A binder for this site on a HicB family antitoxin, from a type II toxin-antitoxin system, must cover a chemically mixed surface. Small nonpolar side chains and a phenylalanine lie among acidic groups, spread over helix, strand and loop. The problem is to shield the nonpolar atoms from water without stranding a charge. The starting design is a 72-residue minibinder that meets this surface with two helices.

Target sequence: MDVRYTVILEPDAGAFNVIVPALPEVATFGKTPEEALAMAREAIQAVLEDRTAHGEEIPPSDVGTARIETVAISLPAA

Starting binder: SPEVQKKLEAFTRVFLRVFGRFVARSLDAIRRAAEETGDEEEVRALKEDLEEGSEILIRLFNQKYAEIAAQQ

This is the structural model for those sequences.
């Protein structure tokens, strides 16, 4: 069974923290985006294995069911 | 609450697996650099990477642990 999850890479102090909205317990990082994605895959697998072992729900894939949008805001000078 | 406690336990359990793998991988890289290449600068950089990465992971753990604990 294949599942796909959104991964957000948050730049922080020269590294990238990994955020996975469907699996809030993921906590890992990488020094490059590529490393961060590799670490995300490892952490996601660990979470899914742990949830399965403890009878917890495996979320459905979240790709294609949500929209990520950006908006531009102009703020006046303080 | 019992639900929050379960979430904290699951989070900690998974985090320890992720952290343990990071440390093991880092130590193996240090060992290989020291024994197979003998590159002293690479060994130093890898030790710094282990130290820095450990600090990042611990900070992420503490932040998420607090977030889960605040859920009631």

All structures and binding effects described here are computed, not measured. Each candidate is built on the current lead, initially the starting design, and compared with it. Mutated positions always belong to the binder, and the residues they contact belong to the target.

The first candidate changes R to F at position 17, I to M at 56, L to I at 57 and L to F at 60. R17 lies against the target's A46 and pairs with E49, I56 and L57 rest on F29, and L60 meets N17 and T28. The mutations are predicted to compromise affinity severely. No reliable binding arrangement emerges, so contacts cannot identify the cause.

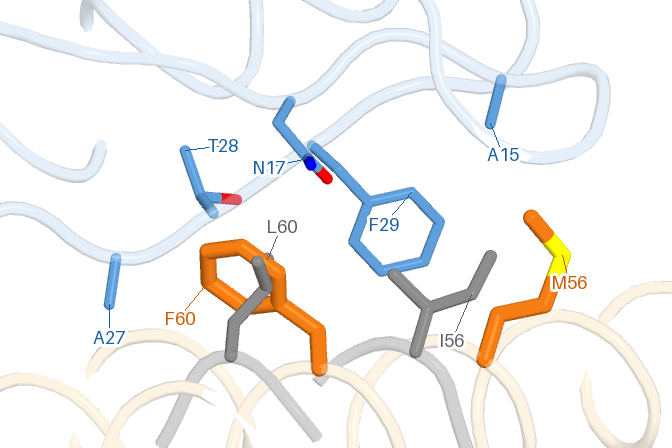
L to F at 60 and I to M at 56 near target N17, T28 and F29, with old side chains gray, new ones orange and target residues blue. Here and below, any dashes link polar atoms that lie close in one sampled model; a bond that most other predictions lack is treated as absent in the text.

Next come F to A at position 11, R to F at 25, D to S at 49 and L to I at 57. F11 covers the target's E25 and A27, R25 meets M39 and pairs with E42, D49 pairs with K31, and L57 touches F29. Grafting these onto the current lead greatly loosens its predicted grip. The placement is again uncertain, and the lost ring and charges are all plausible causes.

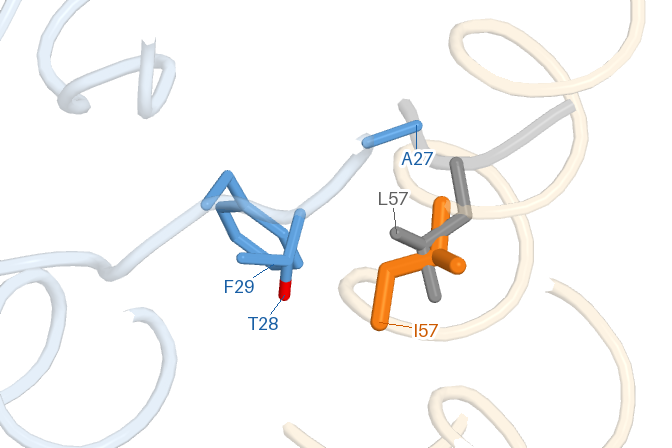
L to I at 57 beside target A27, T28 and F29.

Another candidate takes V to I at position 14, in the first helix, and L to F at 57, in the second. V14 sits against the target's A46, V47 and D50, and L57 against F29. In silico, the pair should raise affinity, and it becomes the current lead. I14 touches E25, V47 and D50, while F57 spans T28 and F29, and binder L60 gains contact with F29. Larger nonpolar side chains probably fill the interface better, although their separate contributions are unknown.

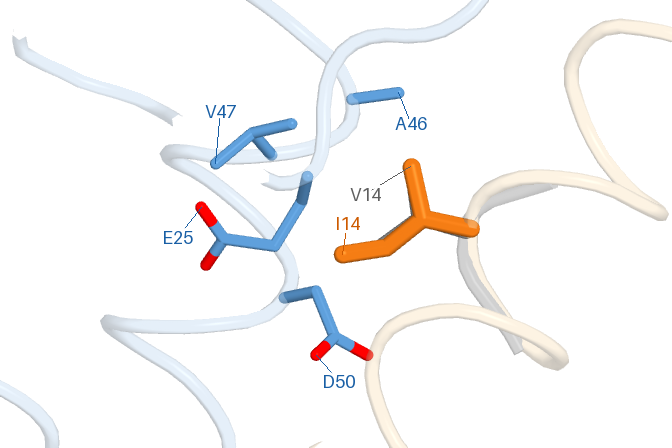
V to I at 14 among target E25, A46, V47 and D50.

The following candidate combines F to E at position 11, R to I at 21, F to Y at 57 and K to S at 64. F11 covers the target's E25 and A27, R21 pairs with E42, F57 spans T28 and F29, and K64 hydrogen-bonds to the P24 backbone. These mutations sharply compromise computed affinity. Y57 gains a hydrogen bond to T28, but the E42 pairing and P24 bond disappear. E11 only grazes E25, and the like charges may repel.

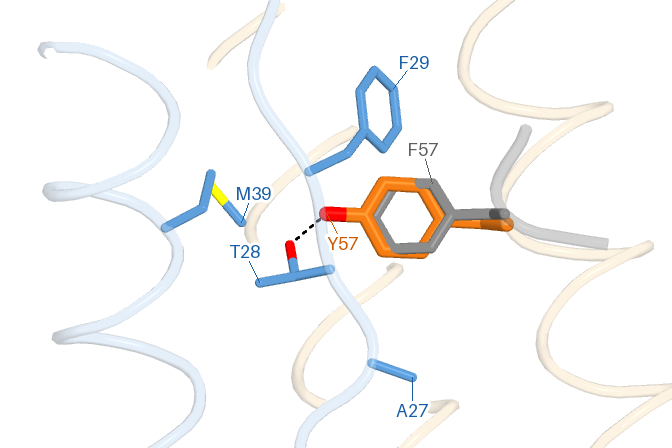
F to Y at 57 with target A27, T28, F29 and M39.

R to L at position 17 is then joined by R to F at 21, E to D at 52 and R to K at 59. The arginines pair with the target's E49, E42 and D12 respectively, while E52 brushes K31. Adding this set loosens the modelled grip. L17 scarcely reaches A46, F21 lies against M39 and E42, and D52 and K59 find no stable partner. The lost charge pairing may collectively outweigh the new nonpolar contact.

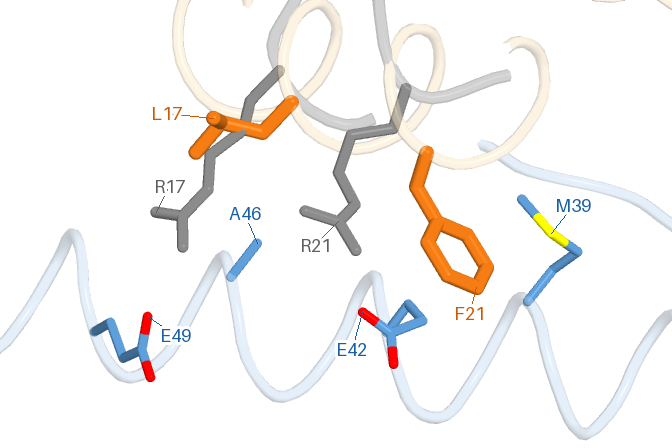
R to F at 21 and R to L at 17 near target M39, E42, A46 and E49.

R to L at position 17 is also tried alone, replacing the arginine that meets the target's A46 and E49. In silico, this should leave affinity about the same, and the current lead stays. L17 makes only marginal contact with A46, and binder R21 loses its salt bridge to E42. The E49 pairing therefore seems dispensable, and the previous decline probably requires the other mutations.

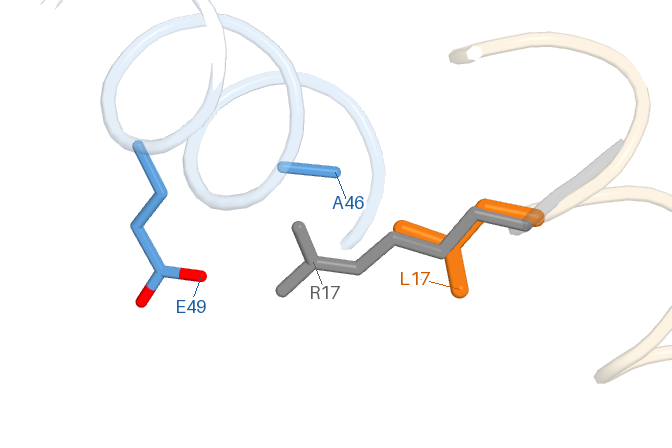
R to L at 17 beside target A46 and E49.

In the second helix, L to Y at position 60 accompanies K to R at 64. L60 lies across the target's A27, T28 and F29, and K64 bonds to the P24 backbone. The mutations are expected to compromise affinity heavily, and no dependable complex is obtained. Both candidates with a ring at position 60 share this result, which suggests limited room, though neither isolates it.

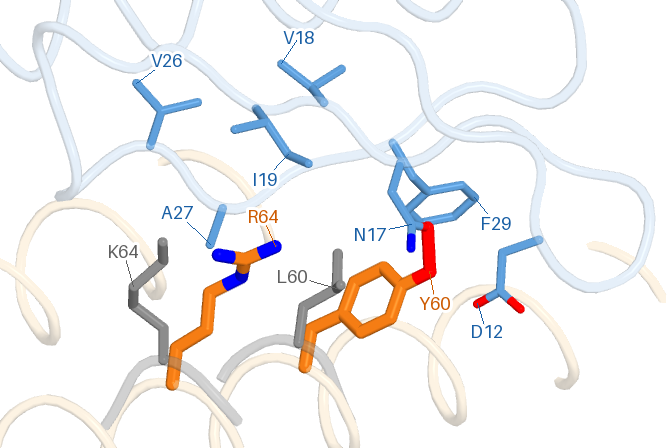
L to Y at 60 and K to R at 64 with target D12, N17, V18, I19, V26, A27 and F29.

A further candidate carries A to L at position 10, F to A at 11, F to W at 15 and E to N at 52. F11 covers the target's E25 and A27, whereas A10, F15 and E52 merely skim D50, A27 and K31 respectively. Grafting them in greatly weakens the predicted grip. Without a trustworthy arrangement, a cavity at position 11 cannot be distinguished from crowding nearby.

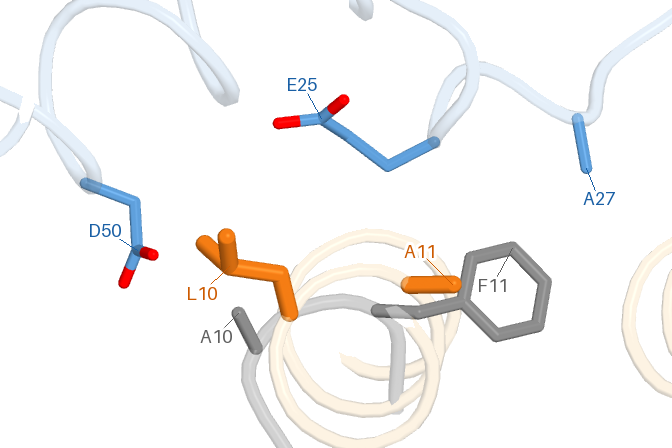
A to L at 10 and F to A at 11 near target E25, A27 and D50.

The next set is R to Y at position 25, E to Q at 52, G to A at 53 and F to Y at 57. R25 pairs with the target's E42, E52 and G53 lightly touch K31 and F29, and F57 spans T28 and F29. In silico, these should lower affinity greatly. Y25 hydrogen-bonds to E42, Y57 does so to T28, and A53 meets F29, but Q52 has no lasting contact and binder R59 releases D12. The new hydrogen bonds may not repay the lost salt bridges and the cost of taking hydroxyls out of water.

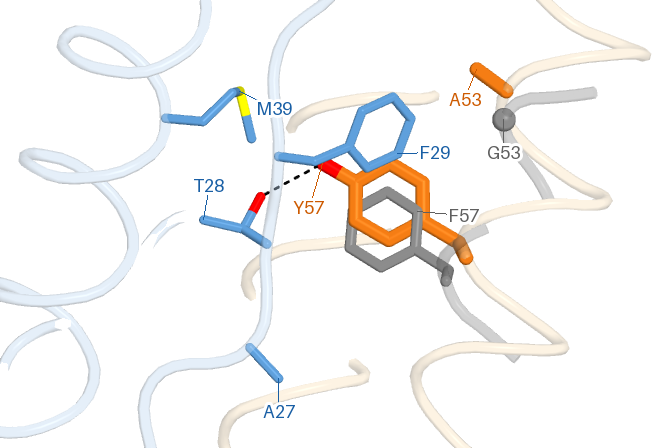
F to Y at 57 and G to A at 53 with target A27, T28, F29 and M39.

V to T at position 18 comes with R to V at 21, R to Y at 25 and L to I at 60. V18 rests on the target's A43, both arginines pair with E42, and L60 covers A27 through F29. The mutations reduce predicted affinity. T18 makes only glancing contacts, I60 misses T28, and V21 and Y25 both meet M39. Y25 hydrogen-bonds to E42, but that carboxylate loses its positive partners, a likely cost.

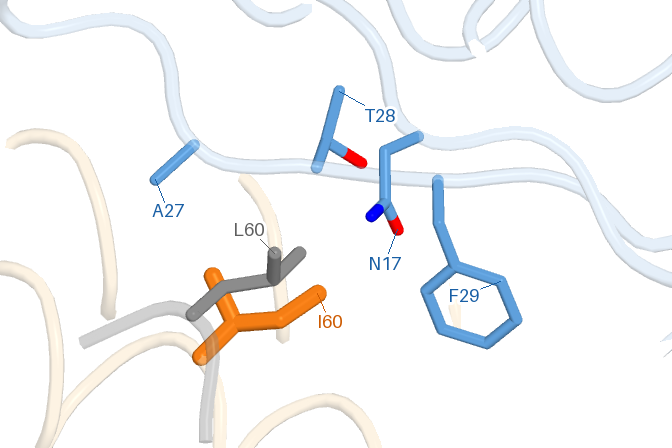
L to I at 60 near target N17, A27, T28 and F29.

A single mutation, R to Y at position 17, replaces the side chain that lies on the target's A46 and pairs with E49. It leaves the modelled grip essentially unchanged and is not retained. Y17 keeps the A46 contact without the salt bridge, and binder I14 slips off E25. As with leucine, the charge appears unnecessary.

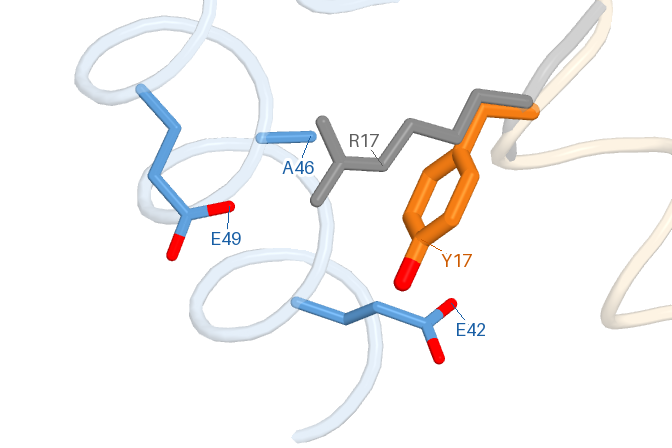
R to Y at 17 with target E42, A46 and E49.

F to H at position 11 alone exchanges the ring covering the target's E25 and A27. In silico, this should lower affinity drastically. H11 hardly reaches either residue, and binder I14 loses E25. The smaller, more polar ring probably seals this patch poorly, consistent with the earlier candidates carrying alanine or glutamate here.

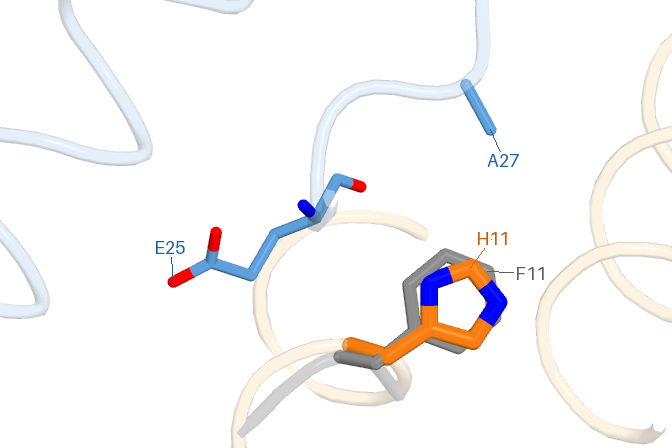
F to H at 11 beside target E25 and A27.

Another candidate brings R to G at position 21, D to G at 28, K to R at 47 and I to Q at 56. R21 pairs with the target's E42 and I56 rests on F29, while D28 and K47 have no persistent target contact. The mutations compromise computed affinity. Q56 keeps F29 and hydrogen-bonds to N17, but G21 almost leaves E42. That loss, or helix destabilization by the glycines, could be responsible.

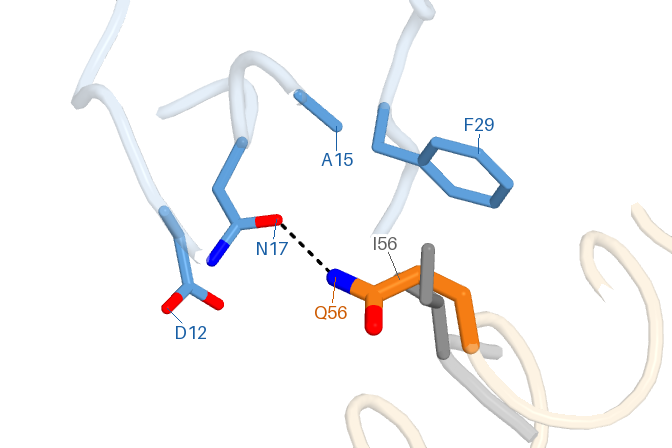
I to Q at 56 with target D12, A15, N17 and F29.

I to R at position 56 is then made alone, replacing the side chain that rests on the target's F29. Grafting it in improves the predicted grip, and this candidate becomes the current lead. R56 lies against A15 and F29, forms a salt bridge with D12, and hydrogen-bonds to the backbone of D12 and A13. Arginine plausibly suits this boundary because its hydrocarbon stem preserves nonpolar contact while its charged tip reaches the acidic edge.

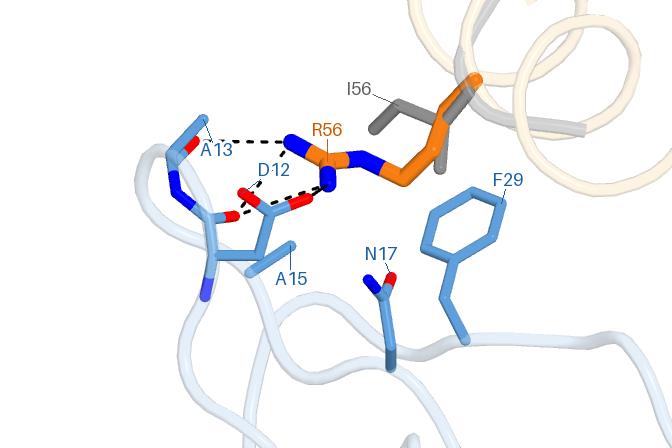
I to R at 56 with target D12, A13, A15, N17 and F29.

R to A at position 25 and D to S at 49 replace residues that form salt bridges with the target's E42 and K31, respectively. In silico, the pair should lower affinity. A25 has no stable contact, while S49 retains a hydrogen bond to K31. At least one of these charge pairs probably contributes, but the result does not say which.

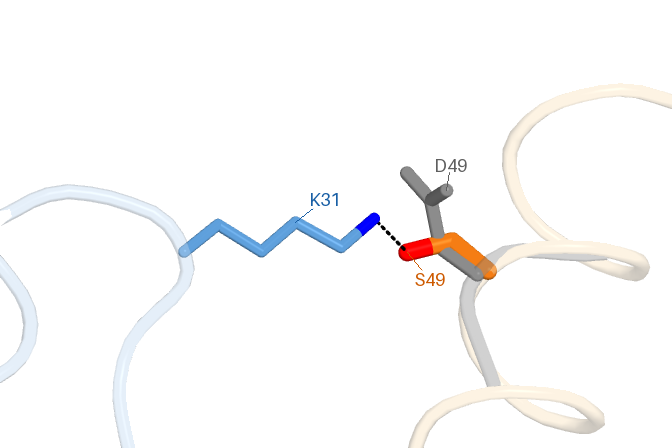
D to S at 49 beside target K31.

The following set comprises F to I at position 11, R to K at 17, D to E at 49 and R to G at 56. F11 covers the target's E25 and A27, R17 meets A46 and E49, D49 pairs with K31, and R56 reaches from F29 to D12. The mutations are predicted to compromise affinity. K17 preserves the arginine's contacts, but I11 misses A27, E49 of the binder lets go of K31, and G56 only skims F29. Binder R13 also loses its hydrogen bond to H54. Any of these losses may contribute.

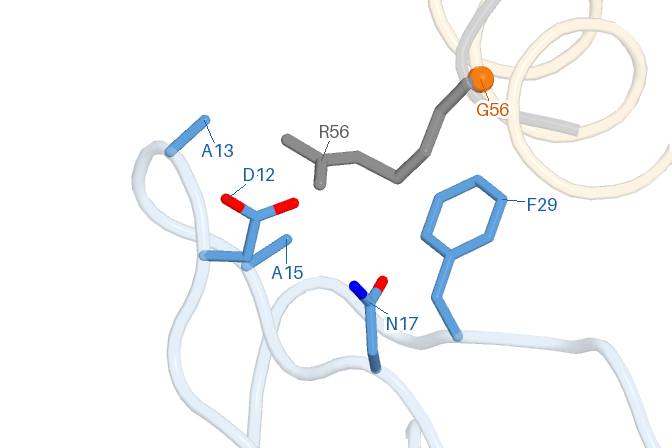
R to G at 56 with target D12, A13, A15, N17 and F29.

In the first helix, F to Y at position 11 joins V to M at 18. F11 covers the target's E25 and A27, and V18 rests on A43. Adding both loosens the modelled grip. Y11 keeps the same partners, M18 extends to E42, and binder R56 gains a hydrogen bond to N17. However, binder I14, R21 and L60 each lose some contact, so the added bulk may disturb how the helices sit.

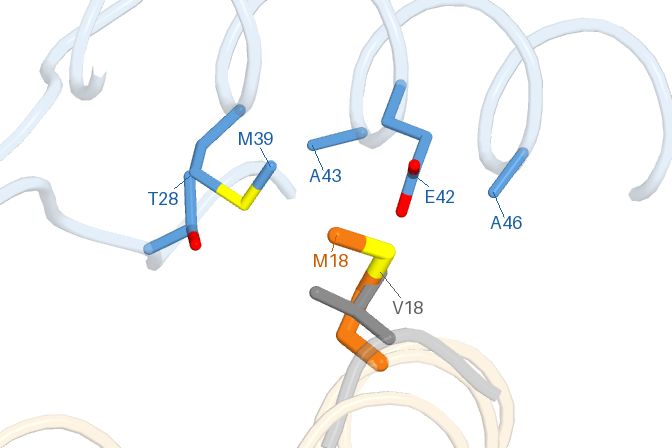
V to M at 18 among target T28, M39, E42, A43 and A46.

A candidate then combines A to S at position 10, G to L at 20, G to S at 53 and Q to K at 63. A10 brushes the target's D50 and G53 brushes F29, while G20 and Q63 make no lasting target contact. In silico, these should raise affinity, and the candidate becomes the current lead. S10 still brushes D50, S53 grazes F29 and K31, and L20 and K63 remain unengaged. Binder F15 settles onto A27, and R56 trades A13 and A15 for a hydrogen bond to N17. The contacts do not clearly explain the gain, though replacing glycines may stabilize the helices.

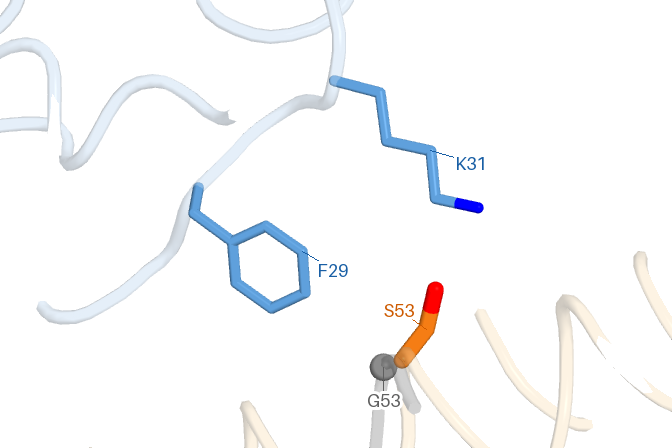
G to S at 53 beside target F29 and K31.

This lead is the best design overall, with a confidently modelled interface and far better predicted binding than the start. It carries forward S10, I14, L20, S53, R56, F57 and K63.

Final binder: SPEVQKKLESFTRIFLRVFLRFVARSLDAIRRAAEETGDEEEVRALKEDLEESSERFIRLFNKKYAEIAAQQ

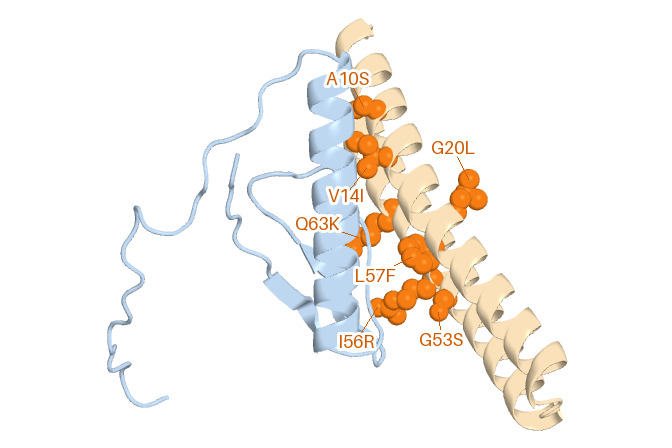
The final complex, with the target pale blue, the binder pale orange and side chains that differ from the start as orange spheres.

The predictions favor a closely fitted nonpolar center. On the binder's first helix, this means phenylalanine at 11 over the target's E25 and A27, isoleucine at 14 against A46, V47 and D50, and compact valine at 18 on A43. On the second, it means phenylalanine at 57 and leucine at 60 across the target's A27 to F29.

Around this center they favor complementary charge, most clearly arginine at 56, which links the target's F29 to D12. The best design also keeps binder R21 and R25 at target E42, R13 at D50 and H54, D49 at K31, and K64 at the P24 backbone, although none is tested alone. Position 17 tolerates leucine or tyrosine.

The clearest change to avoid is replacing F11, since histidine alone is strongly disfavored and every other substitute appears in a poorer candidate. On evidence from combined mutations only, the predictions also argue against rings at 60, tyrosine or isoleucine at 57, and removing the positive charges around the target's E42.